User: The target is an anti-sigma factor antagonist from Phycisphaerae, possibly just one domain of it: MSELRTSTEMVPSARVEGDALVLSVRGEIDLHNSPELRTEVLDLLNKQSPKRLILNLGQVPYMDSSAIAVLVESLQKVRKSGGRVLLTDLQPRVKSLLEIARLGSIFVICKDEAEALTK
The starting binder is an antibody Fv: VH: EVQLVESGGGLVQPGGSLRLSCAASGFTFSDYEMNWVRQAPGKGLEWVSYISDSGGEIYYADSVKGRFTISRDNAKNSLYLQMNSLRAEDTAVYYCAREFNILKELPELTAMDYWGQGTLVTVSS VL: DIVMTQSPLSLPVTPGEPASISCRSSQSLKNRRFINLLDWYLQKPGQSPQLLIYLVSIRASGVPDRFSGSGSGTDFTLKISRVEAEDVGVYYCMQKVEGYTFGQGTRLEIK

Here is the predicted structure of the unmutated complex.
Amino acid sequence: MSELRTSTEMVPSARVEGDALVLSVRGEIDLHNSPELRTEVLDLLNKQSPKRLILNLGQVPYMDSSAIAVLVESLQKVRKSGGRVLLTDLQPRVKSLLEIARLGSIFVICKDEAEALTK
Amino acid sequence: EVQLVESGGGLVQPGGSLRLSCAASGFTFSDYEMNWVRQAPGKGLEWVSYISDSGGEIYYADSVKGRFTISRDNAKNSLYLQMNSLRAEDTAVYYCAREFNILKELPELTAMDYWGQGTLVTVSS
Amino acid sequence: DIVMTQSPLSLPVTPGEPASISCRSSQSLKNRRFINLLDWYLQKPGQSPQLLIYLVSIRASGVPDRFSGSGSGTDFTLKISRVEAEDVGVYYCMQKVEGYTFGQGTRLEIK
């Protein structure tokens, strides 16, 4: 396990565990702050090229369509190296958004990071 | 069960007209954008026209613009293609295809997930 | 106008072997949100086209995981890890960043 430096308050922690890049995300994500999230996630993906991008959304009470666009871009990026995106610790509003948009089959939804790391 | 059934194809002379219909069932038709896509015999696929779920946005391929008119009747679960001034190069199987959005707020994140069986239009003298 | 070029145009494959189909565009398929807008369709013999993969890498419902898509910008690839007899047909890529344009198709057949 290797801790990584992060540059935004939206990503309070990042680490490498095996072939997984594990990010904690914090706060509501909307049009105004999604560019900062995008930049940090993509920078880490470029450096680490993981087989699993694990996003812990336990501190994310809300997401809108701009956040969804960042997740889709991240998926396309990770797939370039054959990887997957896993989402953990979903709060009810975020879980509902992903189910309404039928994104639950696109991303691997896990209860927590421990489950995601077994996948 | 999602079904899309095209009809109205047939033989027509150059300069003639045909009206294609696509009957939809098994889903809420008014929630979906719709397309016409054609395939000339032995050739690849060519997009023809698009119509939004409400009918408020319409686009055409340059090859048919001014000659073809797409329309829909959400009360009858039906999609139409009026084809005027037909040319030999319009000969093709015409498919209707429904298009879903992942999210309406991201209209570019779509896919044509269900296609009808097609109807053959032959333009020949 | 965006030109979509597929290669190969004909792809004979022995059952159980992998297959790879390339799709190139004359300009980037990234939209203003940096999402690549490219889909793959399969037309089996005598059938209508069916959605195989959308948004580069997302498998449509019911599509086996032996199908995978990848790519970015102008270069995209569809891979089949182990070809089965039911995979025979013509594969089309389609861009949707500026109108809709299909590639010319790749005919996959069993040799």
């Amino acid at each position: 396990m290797s801790e990584l430096r992060t540059s935004t308050e939206m990503v309070p922690s990042a680490r490498v565990e095996g072939d997984a890049l594990v990010l904690s995300v914090r706060g509501e994500i909307d049009l105004h702050n999604s560019p900062e999230l995008r930049t940090e996630v993509l920078d880490l993906l470029n450096k680490q090229s993981p087989k699993r991008l694990i996003l812990n959304l336990g501190q994310v009470p809300y997401m809108d369509s701009s956040a969804i666009a960042v997740l889709v871009e991240s998926l396309q990026k990770v797939r370039k190296s054959g990887g997957r995106v896993l989402l953990t610790d979903l709060q009810p509003r975020v879980k509902s958004l992903l189910e309404i948009a039928r994104l639950g089959s696109i991303f691997v939804i896990c209860k927590d990071e421990a489950e995601a790391l077994t996948k | 069960e999602v079904q899309l059934v095209e009809s109205g194809g047939g033989l027509v002379q150059p300069g003639g007209s045909l009206r294609l219909s696509c009957a939809a069932s098994g889903f809420t038709f008014s929630d979906y954008e719709m397309n016409w896509v054609r395939q000339a015999p032995g050739k690849g696929l060519e997009w023809v026209s698009y119509i939004s779920d409400s009918g408020g946005e319409i686009y055409y391929a340059d090859s048919v613009k001014g000659r073809f008119t797409i329309s829909r009747d959400n009360a009858k679960n039906s999609l139409y293609l009026q084809m005027n001034s037909l040319r030999a190069e319009d000969t093709a199987v015409y498919y209707c295809a429904r298009e879903f959005n992942i999210l309406k707020e991201l209209p570019e994140l779509t896919a044509m997930d269900y296609w009808g069986q097609g109807t053959l239009v032959t333009v020949s003298s | 106008d965006i030109v979509m070029t597929q290669s190969p145009l004909s792809l004979p494959v022995t059952p159980g072997e992998p297959a790879s189909i390339s799709c190139r565009s004359s300009q980037s398929l990234k939209n203003r949100r940096f999402i690549n807008l490219l889909d793959w369709y399969l037309q089996k013999p005598g059938q209508s086209p069916q959605l195989l993969i959308y948004l580069v890498s997302i498998r449509a419902s019911g599509v086996p995981d032996r199908f995978s898509g990848s790519g970015s910008g102008t270069d995209f690839t569809l891979k089949i890890s182990r070809v089965e007899a039911e995979d025979v047909g013509v594969y089309y890529c389609m861009q949707k960043v500026e109108g809709y344009t299909f590639g010319q198709g790749t005919r996959l057949e069993i040799k």
Where do they meet?

Expert: Mostly on target helices. CDR-H3 lies against S65, I68, A69, A101 and L103, CDR-L1 reaches R38, A69, V72, E73 and Q76, and CDR-L2 meets L75, Q76, R79 and I106. Antibody residues carry H: or L: for heavy or light chain and are numbered sequentially along each; target residues have no prefix. No binder here has been made or tested, so all structures and binding effects are predictions.

User: Step 1 changes F to M at position L:34 and Y to M at position L:54. What happens?

Expert: The pair is expected to reduce affinity sharply. The antibody takes a different pose, with L:M34 against L97, whereas L:F34 rests on R38 and E73. Framework position L:54 loses its faint contact with I106. Either ring may help orient the binder.

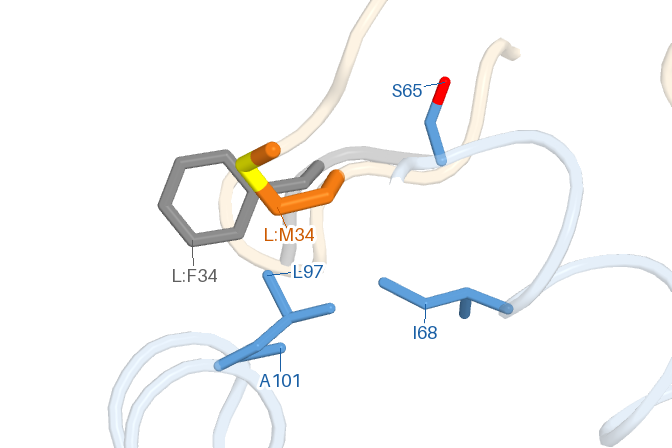
F to M at L:34 near S65, I68, L97 and A101, with the old binder overlaid on the new pose (old side chain gray, new orange, target blue). Dashes in these pictures mark polar contacts in a single prediction; the discussion ignores those that don't recur across predictions.

User: What about L to I at position H:106, N to R at position L:36 and L to T at position L:55?

Expert: They are expected to reduce affinity greatly, and no reliable pose emerges. In the starting design, H:L106 covers S65, I68 and A69, while L:N36 and L:L55 hydrogen-bond to Q76. A long arginine may not fit where asparagine does, but any of the three could be responsible.

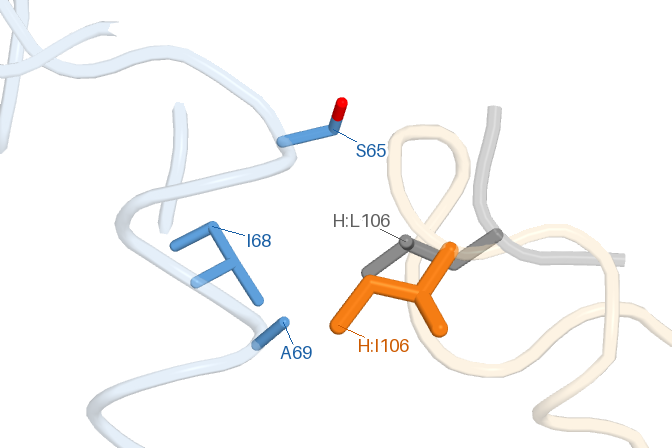
L to I at H:106, overlaid on the earlier pose beside S65, I68 and A69.

User: Step 3 combines I to L at position H:102, R to S at position L:32 and R to N at position L:33.

Expert: This too is expected to reduce affinity steeply, leaving the binding mode uncertain. H:I102 originally leans on L103, L:R33 grazes A69 and E73, and L:R32 has no lasting contact. Such modest contacts don't explain the loss.

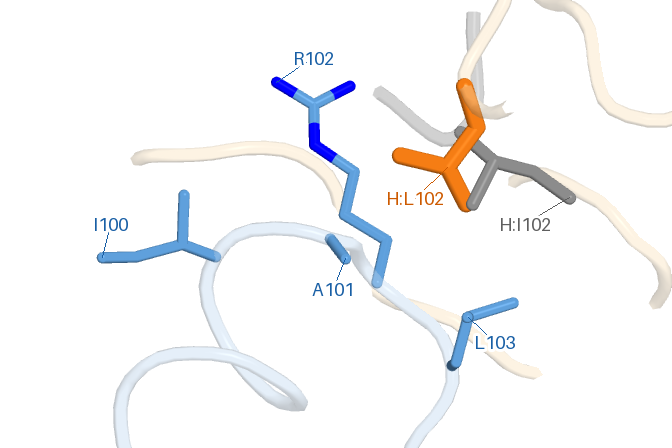
I to L at H:102, with I100, A101, R102 and L103.

User: And I to L at position H:102 with R to Q at position L:33?

Expert: That is expected to enhance affinity, and it becomes the running best. H:L102 lies against R102 instead of L103, and the shorter, neutral L:Q33 settles onto A69. Neither earns the credit alone, but the shared leucine suggests that step 3's trouble lies in its light-chain mutations.

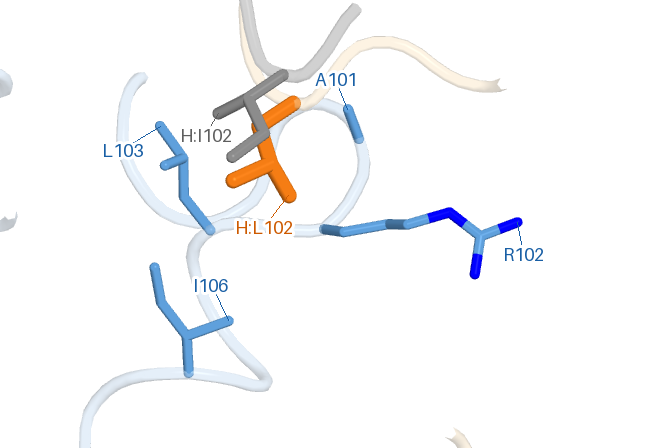
I to L at H:102, with A101, R102, L103 and I106.

User: Step 5 is L to R at position H:103.

Expert: Expect it to reduce affinity severely. H:L103 sits on S65 and I68, while the arginine variant cannot be placed with confidence. Burying a charge beside nonpolar I68 is probably costly.

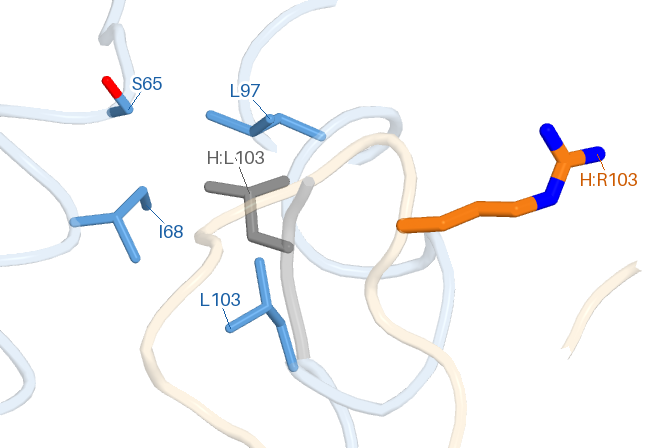
L to R at H:103, overlaid on the earlier pose near S65, I68, L97 and L103.

User: How do F to L at position H:100 and V to A at position L:56 fare?

Expert: Together they are expected to reduce affinity heavily, with no dependable pose. H:F100 presses on R102 and L:V56 on Q76. Both replacements are smaller, and leucine lacks the aromatic face that suits arginine, so lost packing is a plausible cause.

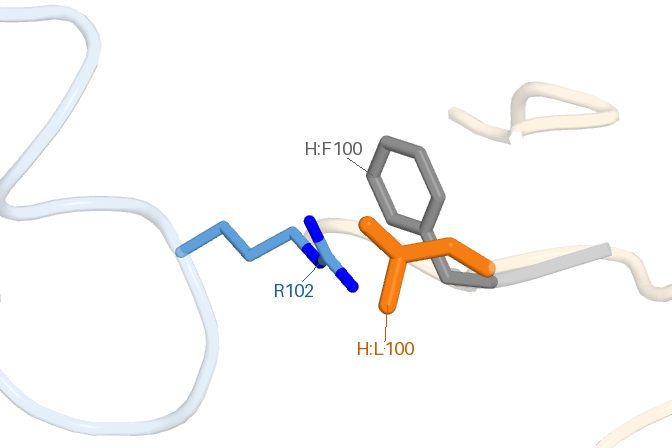
F to L at H:100, overlaid on the earlier pose beside R102.

User: Step 7 is L to W at position H:103.

Expert: Tryptophan is expected to enhance affinity, giving a new running best. It keeps leucine's contacts with S65 and I68 and extends to D64, L97, A101 and L103. The broad indole seems to fill this largely hydrophobic patch better, outweighing the contacts lost between H:E105 and S65 and between L:I35 and E73.

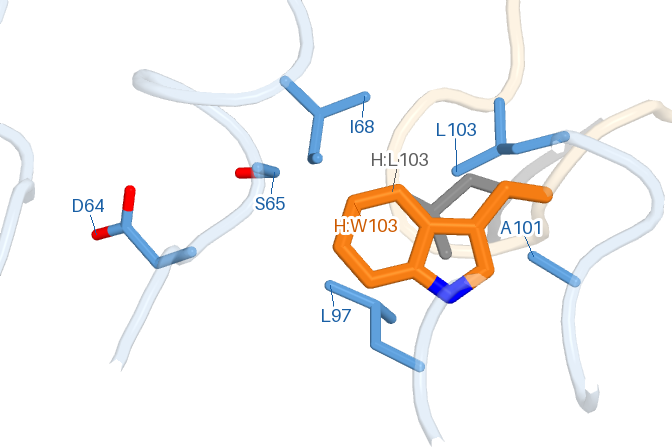
L to W at H:103, among D64, S65, I68, L97, A101 and L103.

User: What of W to L at position H:103 with Q to F at position L:33?

Expert: The combination is expected to reduce affinity drastically, and the pose becomes uncertain. It gives up the indole's reach and replaces the glutamine on A69. Step 4's design docks with H:L103, so the bulky phenylalanine probably adds harm of its own.

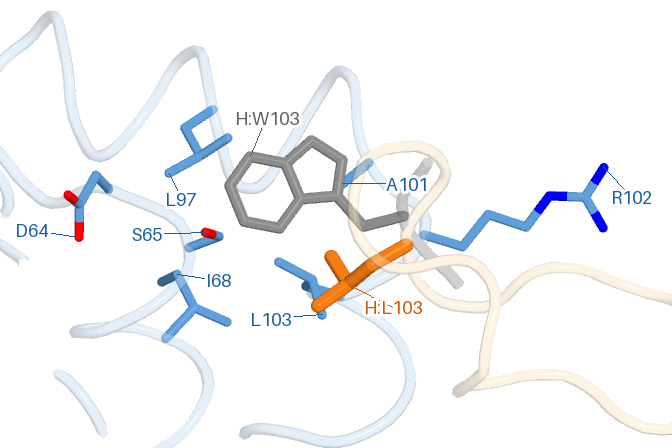
W to L at H:103, overlaid on the earlier pose near D64, S65, I68, L97 and A101.

User: Step 9 has Y to I at position H:32, W to L at position H:103 and Q to I at position L:33.

Expert: Again the mutations are expected to reduce affinity greatly, without a credible pose. Besides removing the tryptophan and glutamine, they take away the H:Y32 ring that rests on R102. Their separate costs are unknown.

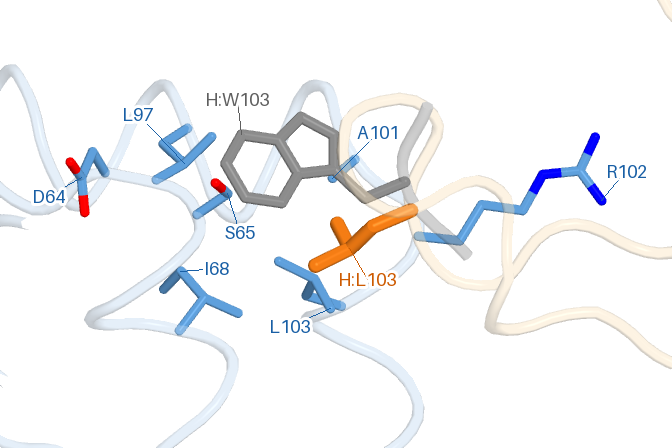
W to L at H:103, overlaid on the earlier pose near I68, L97, R102 and L103.

User: Next, Q to K at position L:33 and I to L at position L:35?

Expert: These are expected to reduce affinity by a wide margin. L:K33 leaves A69 and only brushes E73, despite their opposite charges. L:L35 keeps V72 but trades A69 for E73. H:L102 also loses I106 and H:L106 loses S65, suggesting that uncovering A69 goes with a looser fit overall.

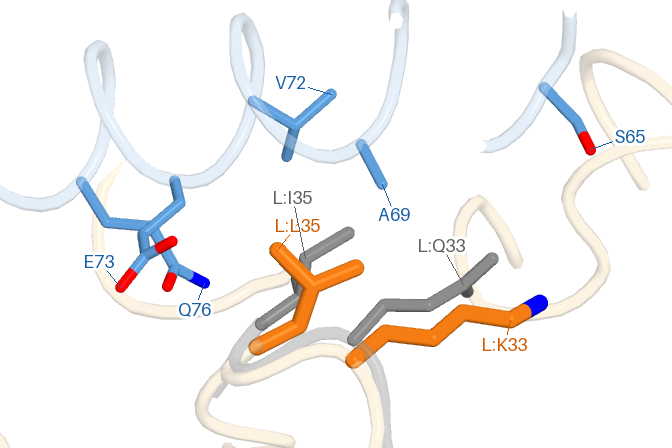
I to L at L:35 and Q to K at L:33, near A69, V72 and E73.

User: Step 11 brings W to L at position H:103, L to H at position H:106 and N to L at position L:36.

Expert: The set is expected to reduce affinity substantially. H:L103 covers only S65 and I68. H:H106 hydrogen-bonds to S65 but abandons I68 and A69, and L:L36, lacking a side-chain amide, keeps only the backbone bond to Q76. H:E105 regains S65, while H:L102 loses I106 and H:L109 loses V72. The added polar contacts apparently cannot repay these losses.

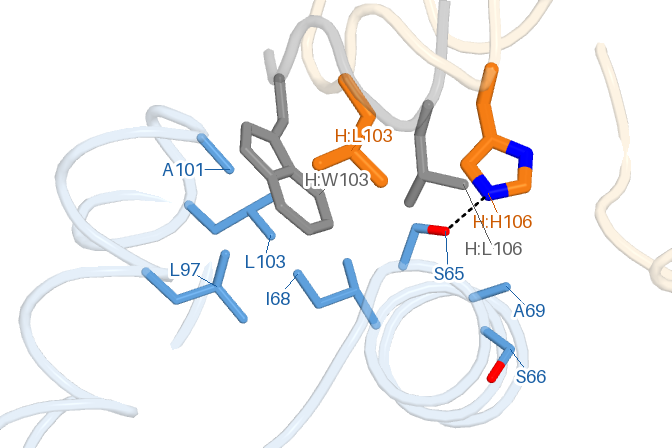
W to L at H:103 and L to H at H:106, near S65, I68, A69 and L97.

User: What follows from Y to L at position H:32 and L to M at position L:55?

Expert: They are expected to reduce affinity strongly. L:M55 preserves the backbone hydrogen bond to Q76, but H:L32 fails to hold R102 as tyrosine does, and H:W103 slips off L103. The missing ring is the likelier cause, though it isn't isolated.

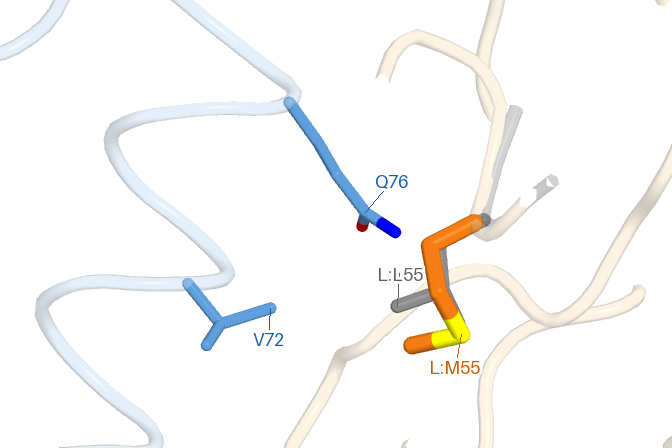
L to M at L:55, with V72 and Q76.

User: Step 13 changes N to Q at position L:36, L to Q at position L:55 and I to M at position L:58.

Expert: Although two look conservative, the trio is expected to reduce affinity sharply, and no trustworthy pose appears. It alters both hydrogen-bond partners of Q76 and the residue covering L75 and I106. Even one extra methylene could misplace the amide at L:36.

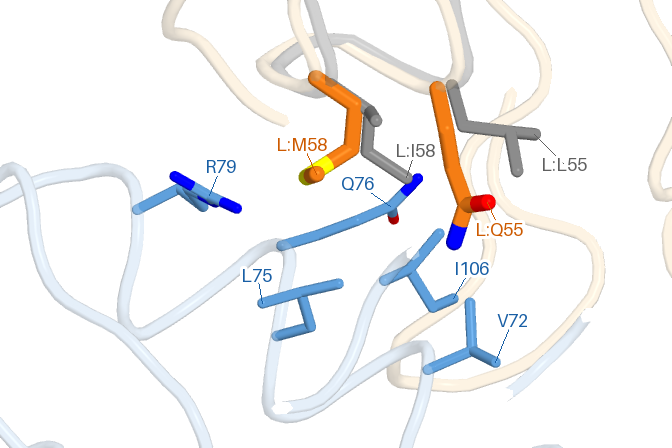
I to M at L:58 and L to Q at L:55, overlaid on the earlier pose near L75, Q76 and I106.

User: And L to W at position H:102 with F to G at position L:34?

Expert: That pairing is expected to reduce affinity severely, leaving the pose unresolved. In the running best, H:L102 makes a backbone-to-backbone hydrogen bond with R102 and nestles against it and I106. Tryptophan may crowd that spot, while glycine removes the ring lying on R38.

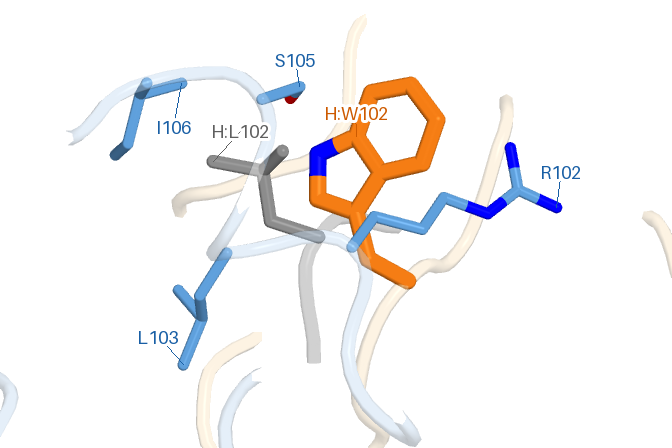
L to W at H:102, overlaid on the earlier pose near R102, L103, S105 and I106.

User: Step 15 is L to V at position H:106, F to W at position L:34 and L to F at position L:55.

Expert: Expect these to reduce affinity greatly; the complex cannot be modelled reliably. Valine may fall short of leucine's span over S65, I68 and A69, and the larger rings may be awkward beside R38 and Q76.

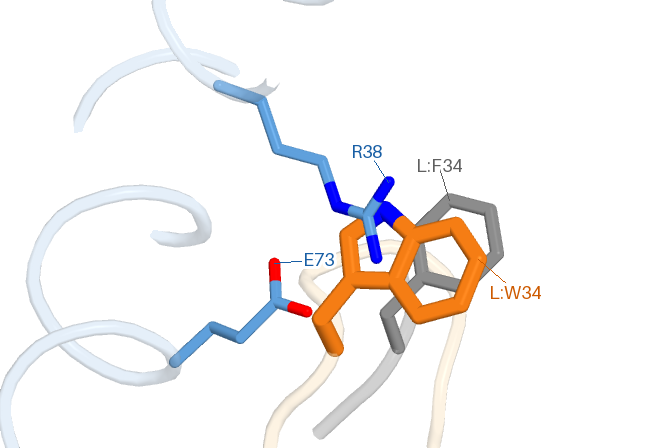
F to W at L:34, overlaid on the earlier pose beside R38 and E73.

User: How about E to N at position H:33, V to Q at position L:56 and I to L at position L:58?

Expert: This set is expected to enhance affinity and takes over as the running best. L:Q56 lies against Q76, which valine by now only skims, perhaps because a longer polar side chain suits that neighbor. L:L58 retains L75 and I106, and H:33 has no stable contact either way. The credit cannot be divided.

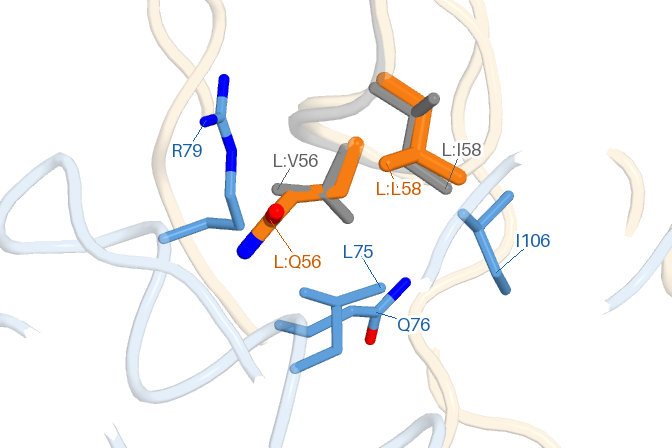
I to L at L:58 and V to Q at L:56, with L75, Q76, R79 and I106.

User: Step 17 combines F to Y at position L:34, N to E at position L:36 and Y to H at position L:54.

Expert: It is expected to reduce affinity heavily, with no convincing pose. It adds a hydroxyl to the ring on R38 and E73 and alters a slight contact with I106. Glutamate also lacks asparagine's hydrogen-bond donor, which Q76 may need.

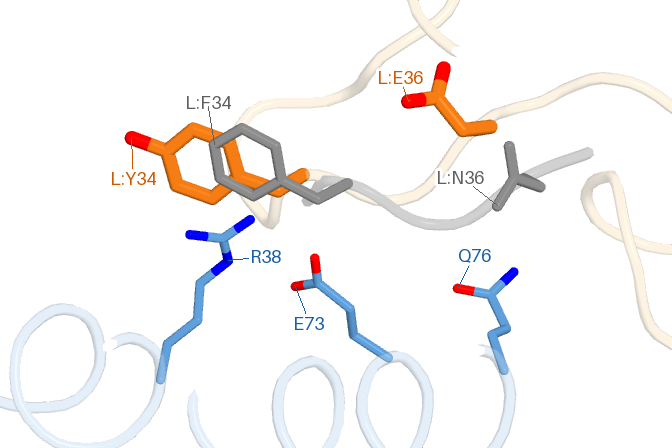
F to Y at L:34 and N to E at L:36, with R38, E73 and Q76.

User: Which design is best overall?

Expert: The one from step 16, carrying the mutations of steps 4 and 7 as well. Its interface is predicted confidently, and it is expected to enhance affinity greatly over the start.
Its sequence is: VH: EVQLVESGGGLVQPGGSLRLSCAASGFTFSDYNMNWVRQAPGKGLEWVSYISDSGGEIYYADSVKGRFTISRDNAKNSLYLQMNSLRAEDTAVYYCAREFNLWKELPELTAMDYWGQGTLVTVSS VL: DIVMTQSPLSLPVTPGEPASISCRSSQSLKNRQFINLLDWYLQKPGQSPQLLIYLQSLRASGVPDRFSGSGSGTDFTLKISRVEAEDVGVYYCMQKVEGYTFGQGTRLEIK

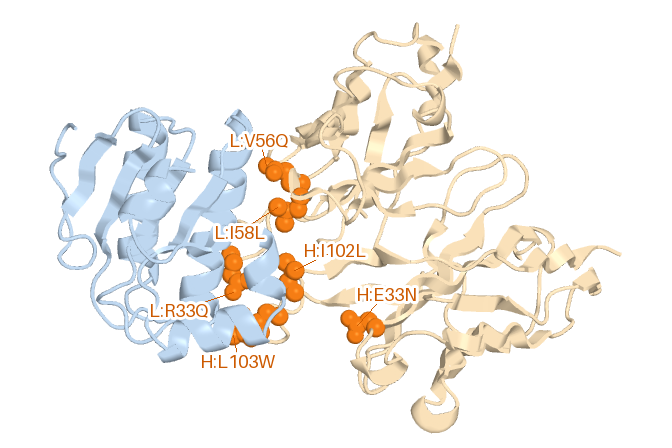
The final complex, with the target pale blue, the binder pale orange and side chains changed from the start as orange spheres.

User: What does this target want from a binder?

Expert: The predictions favor a large aromatic at H:103 over I68, L97, A101 and L103, with leucines at H:102, H:106 and H:109 covering I106, A69 and V72. R102 is held by H:F100, a hydrogen bond from H:Y32 and the backbone of H:L102.

On the light chain, they favor L:Q33 and L:I35 on A69, L:F34 on R38 and E73, and L:L58 on L75 and I106. Q76 pairs with the short amide of L:N36, the backbone of L:L55 and the side chain of L:Q56. L:S57 hydrogen-bonds through backbone to R79, though L:R59 leaves a like charge nearby.

They disfavor arginine at H:103, uncovering A69, removing the rings around R102, and replacing L:F34 or L:N36. Only the preferences at H:103 come from single-mutation steps, so the rest are less certain.